# Mutations in a nanobody designed against a Segatella PIN-family toxin

The target was a putative toxin-antitoxin system toxin component of the PIN family, from Segatella.

Target sequence: MVYAVIDTNIFVSALITHNSNASTVRVLESLFLHRIIPLYNDDIIKEYDEVLHRAKFKLSDDQICTVIELVKQNGIDSSRFPYAGEMPDEDDRVFYEVESVN

Starting nanobody, numbered sequentially along the chain: QLQLVESGGGLVQAGGSLRLSCTASGSAKIMGWFRQGPGKEREFVAYIIIELNLKYYADSVKGRFTISRDNAKNTLYLQMNSLKSEDTAVYYCAASTTFRLEFGVWGKGTRVTVSS

In silico complex, binder last:
Amino acid sequence: MVYAVIDTNIFVSALITHNSNASTVRVLESLFLHRIIPLYNDDIIKEYDEVLHRAKFKLSDDQICTVIELVKQNGIDSSRFPYAGEMPDEDDRVFYEVESVN
Amino acid sequence: QLQLVESGGGLVQAGGSLRLSCTASGSAKIMGWFRQGPGKEREFVAYIIIELNLKYYADSVKGRFTISRDNAKNTLYLQMNSLKSEDTAVYYCAASTTFRLEFGVWGKGTRVTVSS
């Protein structure tokens, strides 16, 4: 079980491709399998909302709301754990994926 | 309460095609198809994350089966092409009301028989 911030571009890539074998589509499968636990806070959610609404991606409001809902449902609000030693399971590794500015 | 009703099963010759349908009476987040062949354990076939249209397939059916959904009819499909005798099974529609692969709602199944 892995804790990670999911880079916004993983969602963008997975949602605009029609290839079910694309690497980003398979990375998102780990969320549904409960193998990756997404970490989020208000800034991360705001970024998902802002980037996914960019017109060039042609994503519906329903799709964007679904991304935010699944992150919150499957993830952990990291603002409630400001110190890494307070995470729920010390056996879990904490990995952060720094979002690339595009 | 969410209910699932499958249809479209039947007898088909090897190499043929068949389309299964599953009509849902309510909302689900994930829907999928499982199957159980004679003397075998039930196995995953395909699932879809409905609102995101993300689709996942078992290796044994990739390239031959296609999962899809008609949102207006609240109906899940499984298009099965290039059928083999190994595809003979009872096919079950399943659903999760969360974004986890924990299928808590199941149909009664529809039988598919592939003859040589």

All structures and binding effects described here were predicted by computation, and none was measured experimentally.

## F99N

The mutation F99N was predicted to weaken binding greatly relative to the starting design, which served as the first template. Binder Phe99 had rested against target Phe32, Thr66, Glu69, Leu70 and Gln73, with its backbone hydrogen-bonded to Gln73 and Asn74. With asparagine, the nanobody could not be placed reliably, suggesting that a small polar amide could not cover this partly hydrophobic surface.

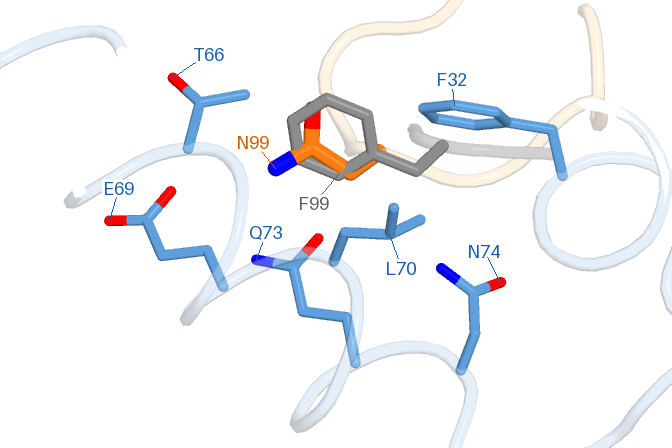
F99N, with the old side chain in gray, the new one in orange, and target Phe32, Thr66, Glu69, Leu70, Gln73 and Asn74 in blue. These views use one predicted model apiece and draw its polar contacts as dashes; a bond that most other predictions lack is treated as absent in the text.

## T98S

T98S was predicted to be harmless but brought no gain, so the template was kept. Threonine and serine at binder position 98 both only grazed target Gln73, and the methyl group that distinguishes them appeared to contribute little.

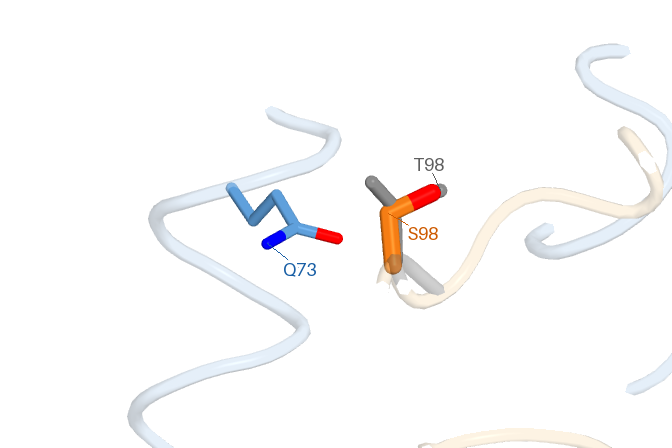
T98S beside target Gln73.

## T98L and L101Y

Predicted affinity fell when T98L and L101Y were combined, and the pair was dropped. Binder Leu98 remained at the fringe of target Gln73. Binder Tyr101 still lay against target Phe32 and Leu33 but lacked the backbone hydrogen bond that Leu101 had made with Phe32. Among other changes, the salt bridge from binder Lys29 to target Glu69 disappeared. The bulkier side chains may have displaced the loop, although neither could be blamed individually.

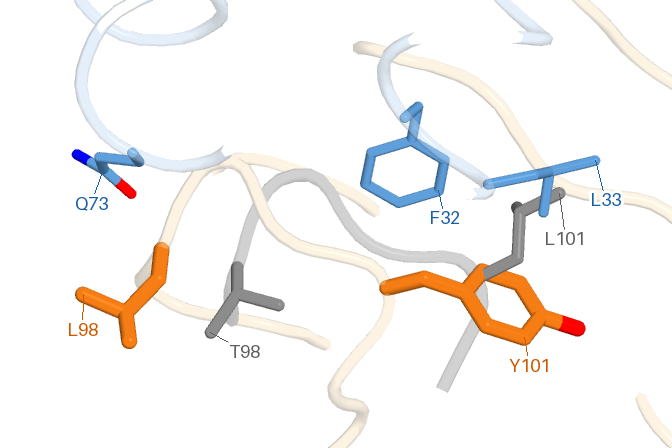
L101Y and T98L with target Phe32, Leu33 and Gln73.

## Y56M

Y56M gave a better predicted binder, which became the template. Binder Tyr56 had contacted target Val25, Glu29 and Phe32 and hydrogen-bonded to the Val25 backbone, whereas Met56 lay against Leu28 and Glu29. The nanobody shifted, bringing its Tyr47, Ile49 and Leu52 onto target Phe32, Leu70 and Val67, respectively. The flexible methionine may have allowed a hydrophobic fit that outweighed the lost interactions, including the salt bridge from binder Lys29.

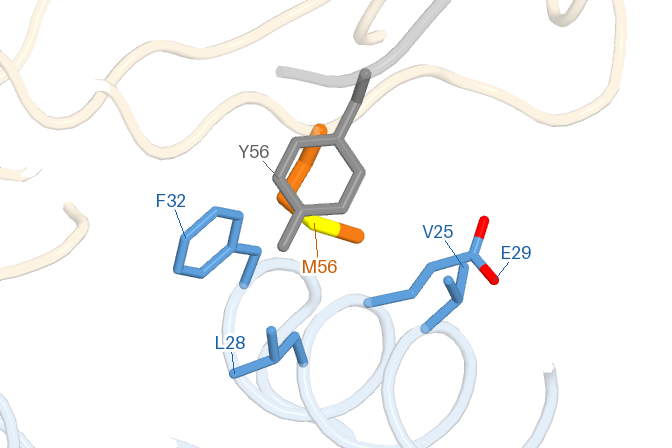
Y56M among target Val25, Leu28, Glu29 and Phe32.

## M56Y and E102R

Together, M56Y and E102R were predicted to be very harmful, and the template kept Met56. Binder Met56 had touched target Leu28 and Glu29, while binder Glu102 had no consistent partner. No reliable complex emerged after the mutations. Because the starting design had accommodated Tyr56, the charge reversal at position 102 probably contributed, although the contacts did not show how.

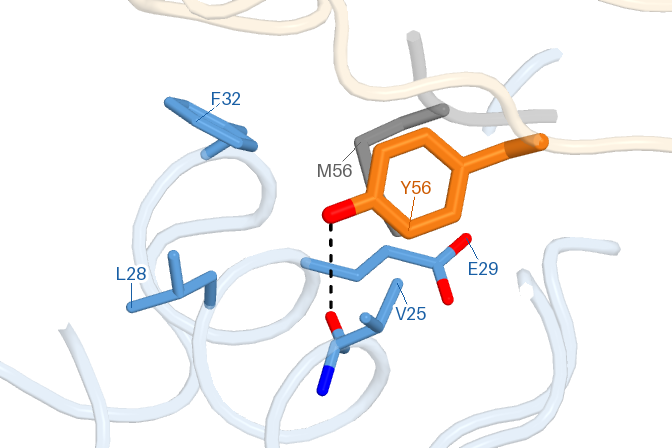
M56Y with target Val25, Leu28, Glu29 and Phe32.

## I30W

I30W lowered predicted affinity and was not retained. Binder Ile30 had only brushed target Leu70, whereas tryptophan reached target Phe32. Elsewhere, binder Leu101 lost its contacts with target Leu31 and His34, and binder Lys62 exchanged a salt bridge with target Glu29 for proximity to the like-charged Arg26. Accommodating the large ring may have cost more than its new contact supplied.

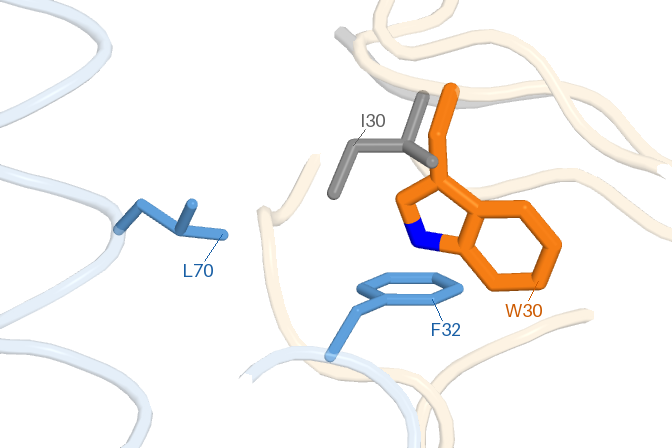
I30W near target Phe32 and Leu70.

## R100L

The R100L design was a poorer predicted binder than the template. Binder Arg100 had lain along target Gln73, and each had hydrogen-bonded to the other's backbone. Leu100 instead met target His34 and Asn74 as the nanobody moved, and binder Tyr47 and Ile49 left their hydrophobic partners. Leucine cannot donate a side-chain hydrogen bond, which may have removed an anchor. Arg100 was retained.

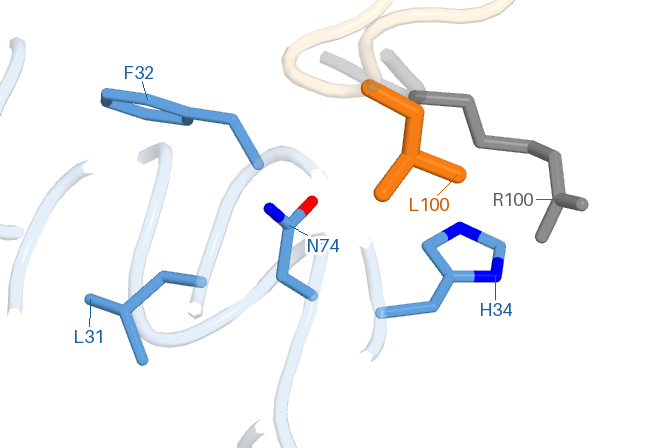
R100L, with the old binder superimposed on the new pose, beside target Leu31, Phe32, His34 and Asn74.

## R100Q

R100Q was predicted to weaken binding and was set aside. Binder Gln100 preserved the packing against target Gln73 and the hydrogen bond from its own backbone, but lost arginine's bond to the Gln73 backbone. Both replacements at position 100 lacked that bond, suggesting that the reach and hydrogen-bond donors of arginine mattered more than polarity alone.

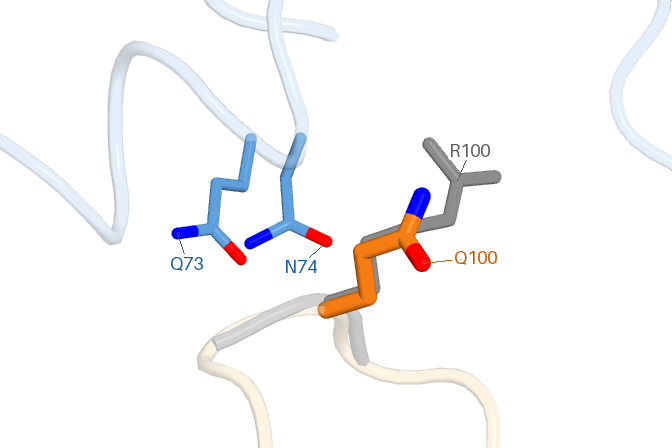
R100Q beside target Gln73 and Asn74.

## E51A

On the Met56 template, E51A was predicted to be harmful and was not adopted. Binder Glu51 had contacted target Asp62 and Thr66, placing two negative charges close together. Alanine removed that pairing but touched only Thr66. In this binding orientation, the lost packing may have outweighed any relief from repulsion.

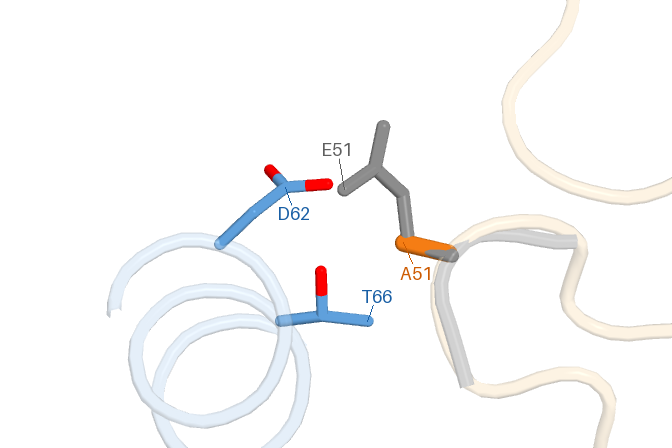
E51A with target Asp62 and Thr66.

## M56Y and F99L

Combining M56Y with F99L produced a poorer predicted binder, leaving the template unchanged. Binder Tyr56 recovered its hydrogen bond to the target Val25 backbone. Binder Leu99 kept the backbone bonds to target Gln73 and Asn74, while its packing gained Phe32 and lost Gln73. The nanobody shifted, and its Tyr47 and Ile49 gave up the contacts acquired with Met56. This resembled a reversal of the earlier gain, but the leucine's own effect remained unresolved.

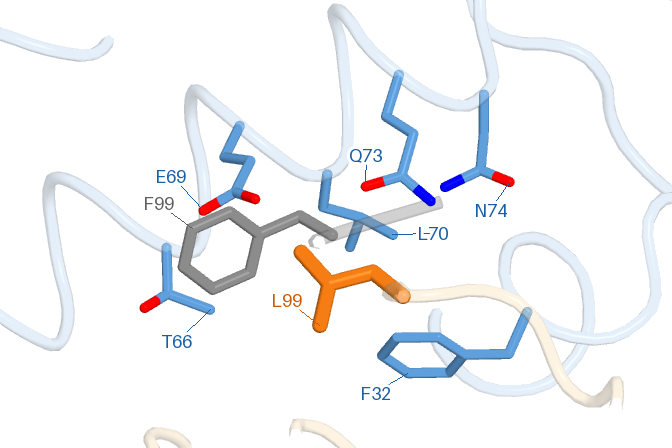
F99L among target Phe32, Thr66, Glu69, Leu70, Gln73 and Asn74.

## T98Y and F99R

Predicted affinity fell sharply with T98Y and F99R, and neither was kept. Binder Tyr98 lost even the marginal contact with target Gln73. In a shifted complex, binder Arg99 formed salt bridges with target Asp62 and Glu69, but lacked phenylalanine's contact with Leu70 and its backbone bonds to Gln73 and Asn74. Complementary charges apparently did not compensate for the disrupted fit.

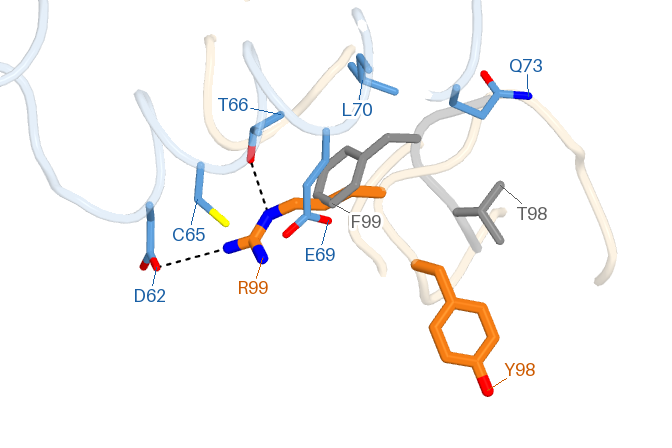
F99R and T98Y with target Asp62, Cys65, Thr66, Glu69, Leu70 and Gln73.

## I30W and E51N

The pair I30W and E51N was predicted to weaken binding and was discarded. Binder Trp30 again reached target Phe32, while binder Asn51 replaced the like-charge pairing with hydrogen bonds to target Asp62, Thr66 and Gln63. However, binder Lys62 lost its salt bridge, and binder Arg100 no longer lay against target Gln73. Since I30W had been unfavorable alone, the loss could not be assigned to Asn51.

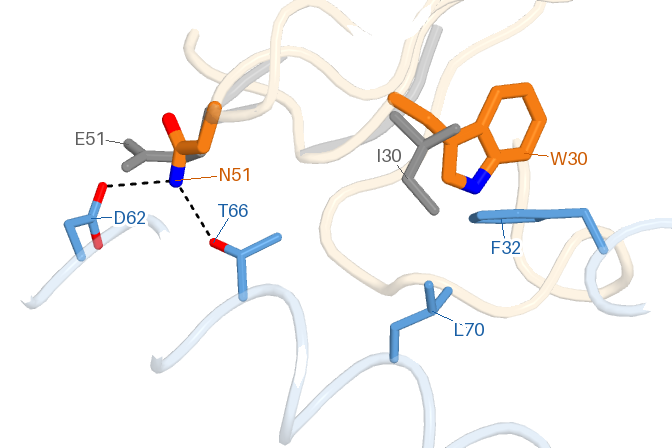
E51N and I30W with target Phe32, Asp62, Thr66 and Leu70.

## F99R

F99R alone was predicted to be severely harmful, so the template stood. Binder Phe99 had covered target Thr66, Glu69, Leu70 and Gln73, whereas the arginine design had no dependable placement. Together with F99N, this suggested that the site needed a hydrophobic side chain despite the acidic residues nearby.

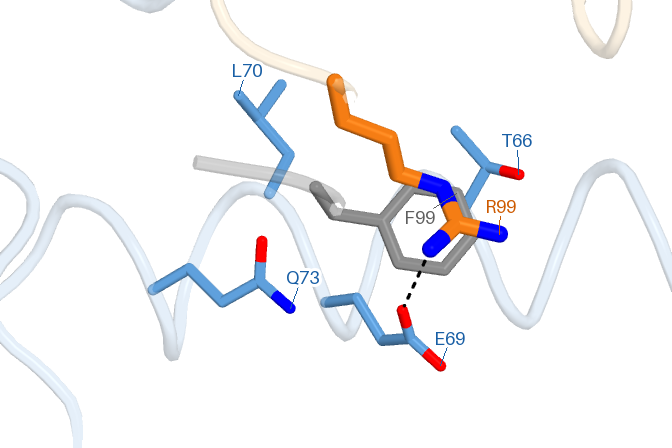
F99R near target Thr66, Glu69, Leu70 and Gln73.

## T98S on the Met56 template

Predicted affinity was essentially unchanged by T98S, which was not carried forward. Binder residue 98 again made only glancing contact with target Gln73, before and after the mutation. Binder Leu54 lost its contact with target Leu28 at no evident cost.

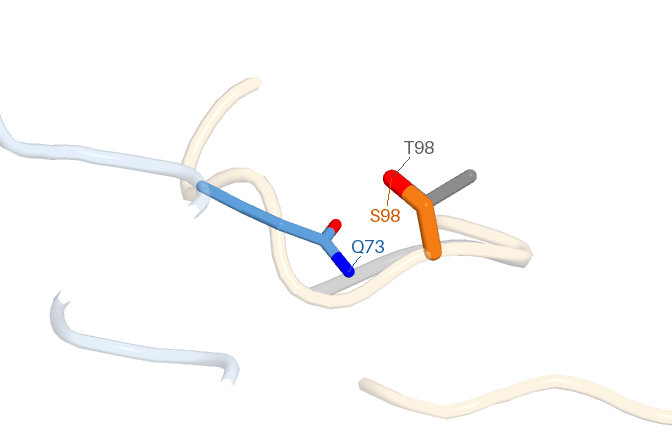
T98S next to target Gln73.

## Y47L and F99L

Y47L and F99L together were predicted to strengthen binding, and both entered the template. Binder Leu47 kept tyrosine's contact with target Phe32. Binder Leu99 no longer packed against target Gln73 but still covered Thr66, Glu69 and Leu70, with its backbone hydrogen bonds intact. Neither position therefore seemed to require an aromatic ring. The contacts did not explain the gain, and neither mutation could be credited alone.

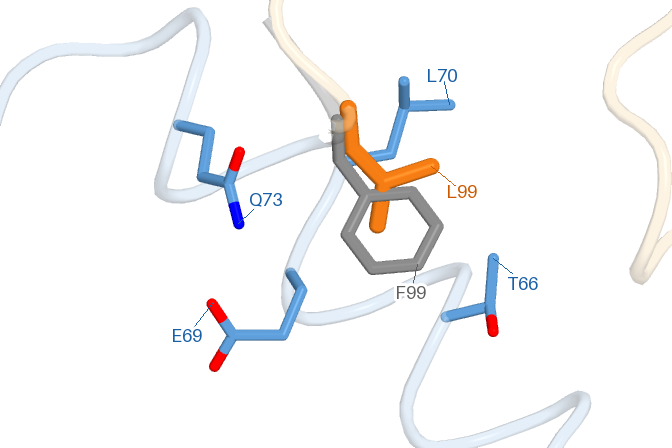
F99L with target Thr66, Glu69, Leu70 and Gln73.

## E51A on the Leu47, Met56 and Leu99 template

Predicted affinity rose with E51A, and this design became the template. Binder Ala51 removed the negative charge beside target Asp62 while, this time, keeping contact with both Asp62 and Thr66. The nanobody shifted, its Lys29 regained the salt bridge with target Glu69, and its Leu52 met target Phe32, although its Leu47 left Phe32 and other hydrophobic contacts were lost. The two new leucines may have permitted a rearrangement that was unavailable when E51A was first tried.

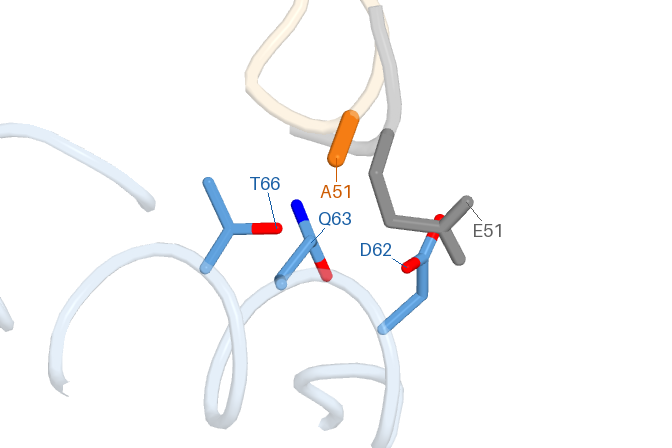
E51A beside target Asp62, Gln63 and Thr66.

## L52M

L52M was predicted to be neutral, and the template kept leucine. Binder Leu52 had contacted target Phe32, Gln63 and Thr66. Methionine left Gln63 and extended to Leu15, Leu28 and Val67. The broader contact brought no advantage, perhaps because ordering a more flexible side chain offset the extra burial.

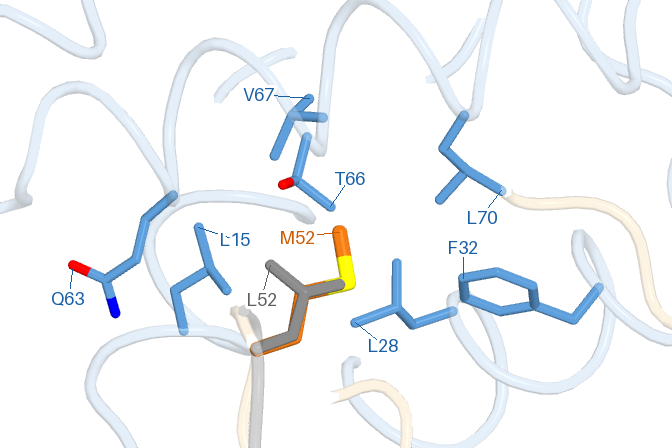
L52M among target Leu15, Leu28, Phe32, Gln63, Thr66, Val67 and Leu70.

## I49Y

I49Y yielded a much poorer predicted binder and was rejected. Binder Ile49 had rested on target Phe32, whereas tyrosine lay against target Leu70. As the nanobody moved, its Lys29 lost the salt bridge, and its Leu52 and Leu54 left target Phe32 and Leu28, respectively. The ring was probably too bulky for the space that isoleucine had occupied.

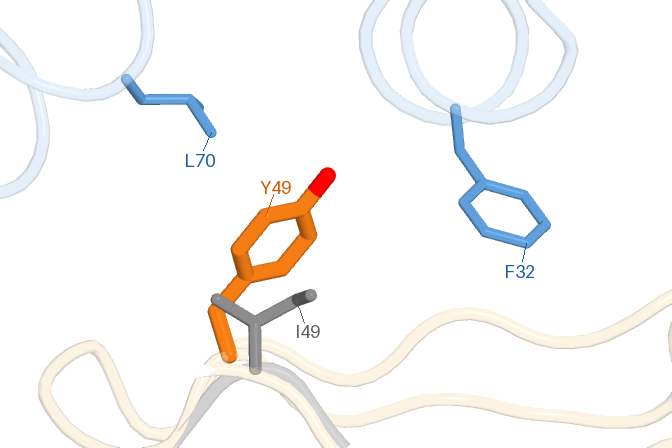
I49Y with target Phe32 and Leu70.

## The final design and the target's preferences

The best design carried Y47L, E51A, Y56M and F99L, and was a far better predicted binder than the starting nanobody.

Final sequence: QLQLVESGGGLVQAGGSLRLSCTASGSAKIMGWFRQGPGKEREFVALIIIALNLKMYADSVKGRFTISRDNAKNTLYLQMNSLKSEDTAVYYCAASTTLRLEFGVWGKGTRVTVSS

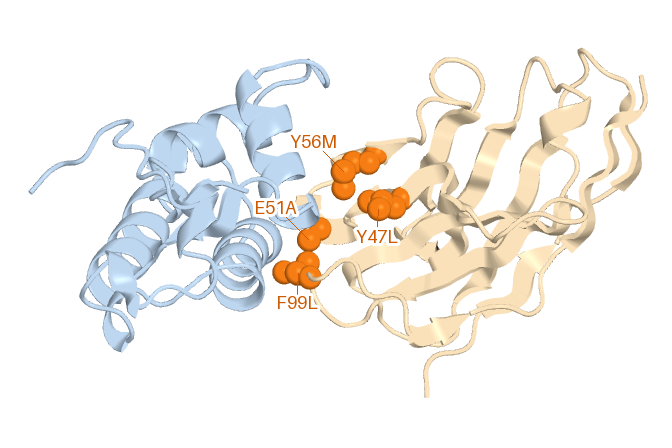
The final complex, with the target in pale blue, the binder in pale orange, and side chains that differ from the start as orange spheres.

In the confidently modelled final complex, binder Ile49, Leu52, Leu54, Leu99 and Leu101 gathered around target Phe32 on a helical face, with binder Met56 against target Glu29 and Leu33. The predictions favored moderately sized hydrophobic side chains here: isoleucine at 49, leucine or methionine at 52, and methionine at 56. Position 99 accepted phenylalanine or leucine, covering target Leu70 while its backbone bonded to Gln73 and Asn74.

Polar interactions flanked this core. Arginine was preferred at binder position 100, where it reached the target Gln73 backbone, and binder Lys29 paired with target Glu69, although one improved design had lost that bridge. Alanine at 51 was favored beside target Asp62 only once Leu47 and Leu99 were present.

The predictions argued against polar or charged residues at 99, large aromatic rings at 30 and 49, shorter replacements for Arg100 and, less certainly, arginine at 102. Added salt bridges or broader contacts did not by themselves raise predicted affinity, which appeared to depend more on the overall hydrophobic fit.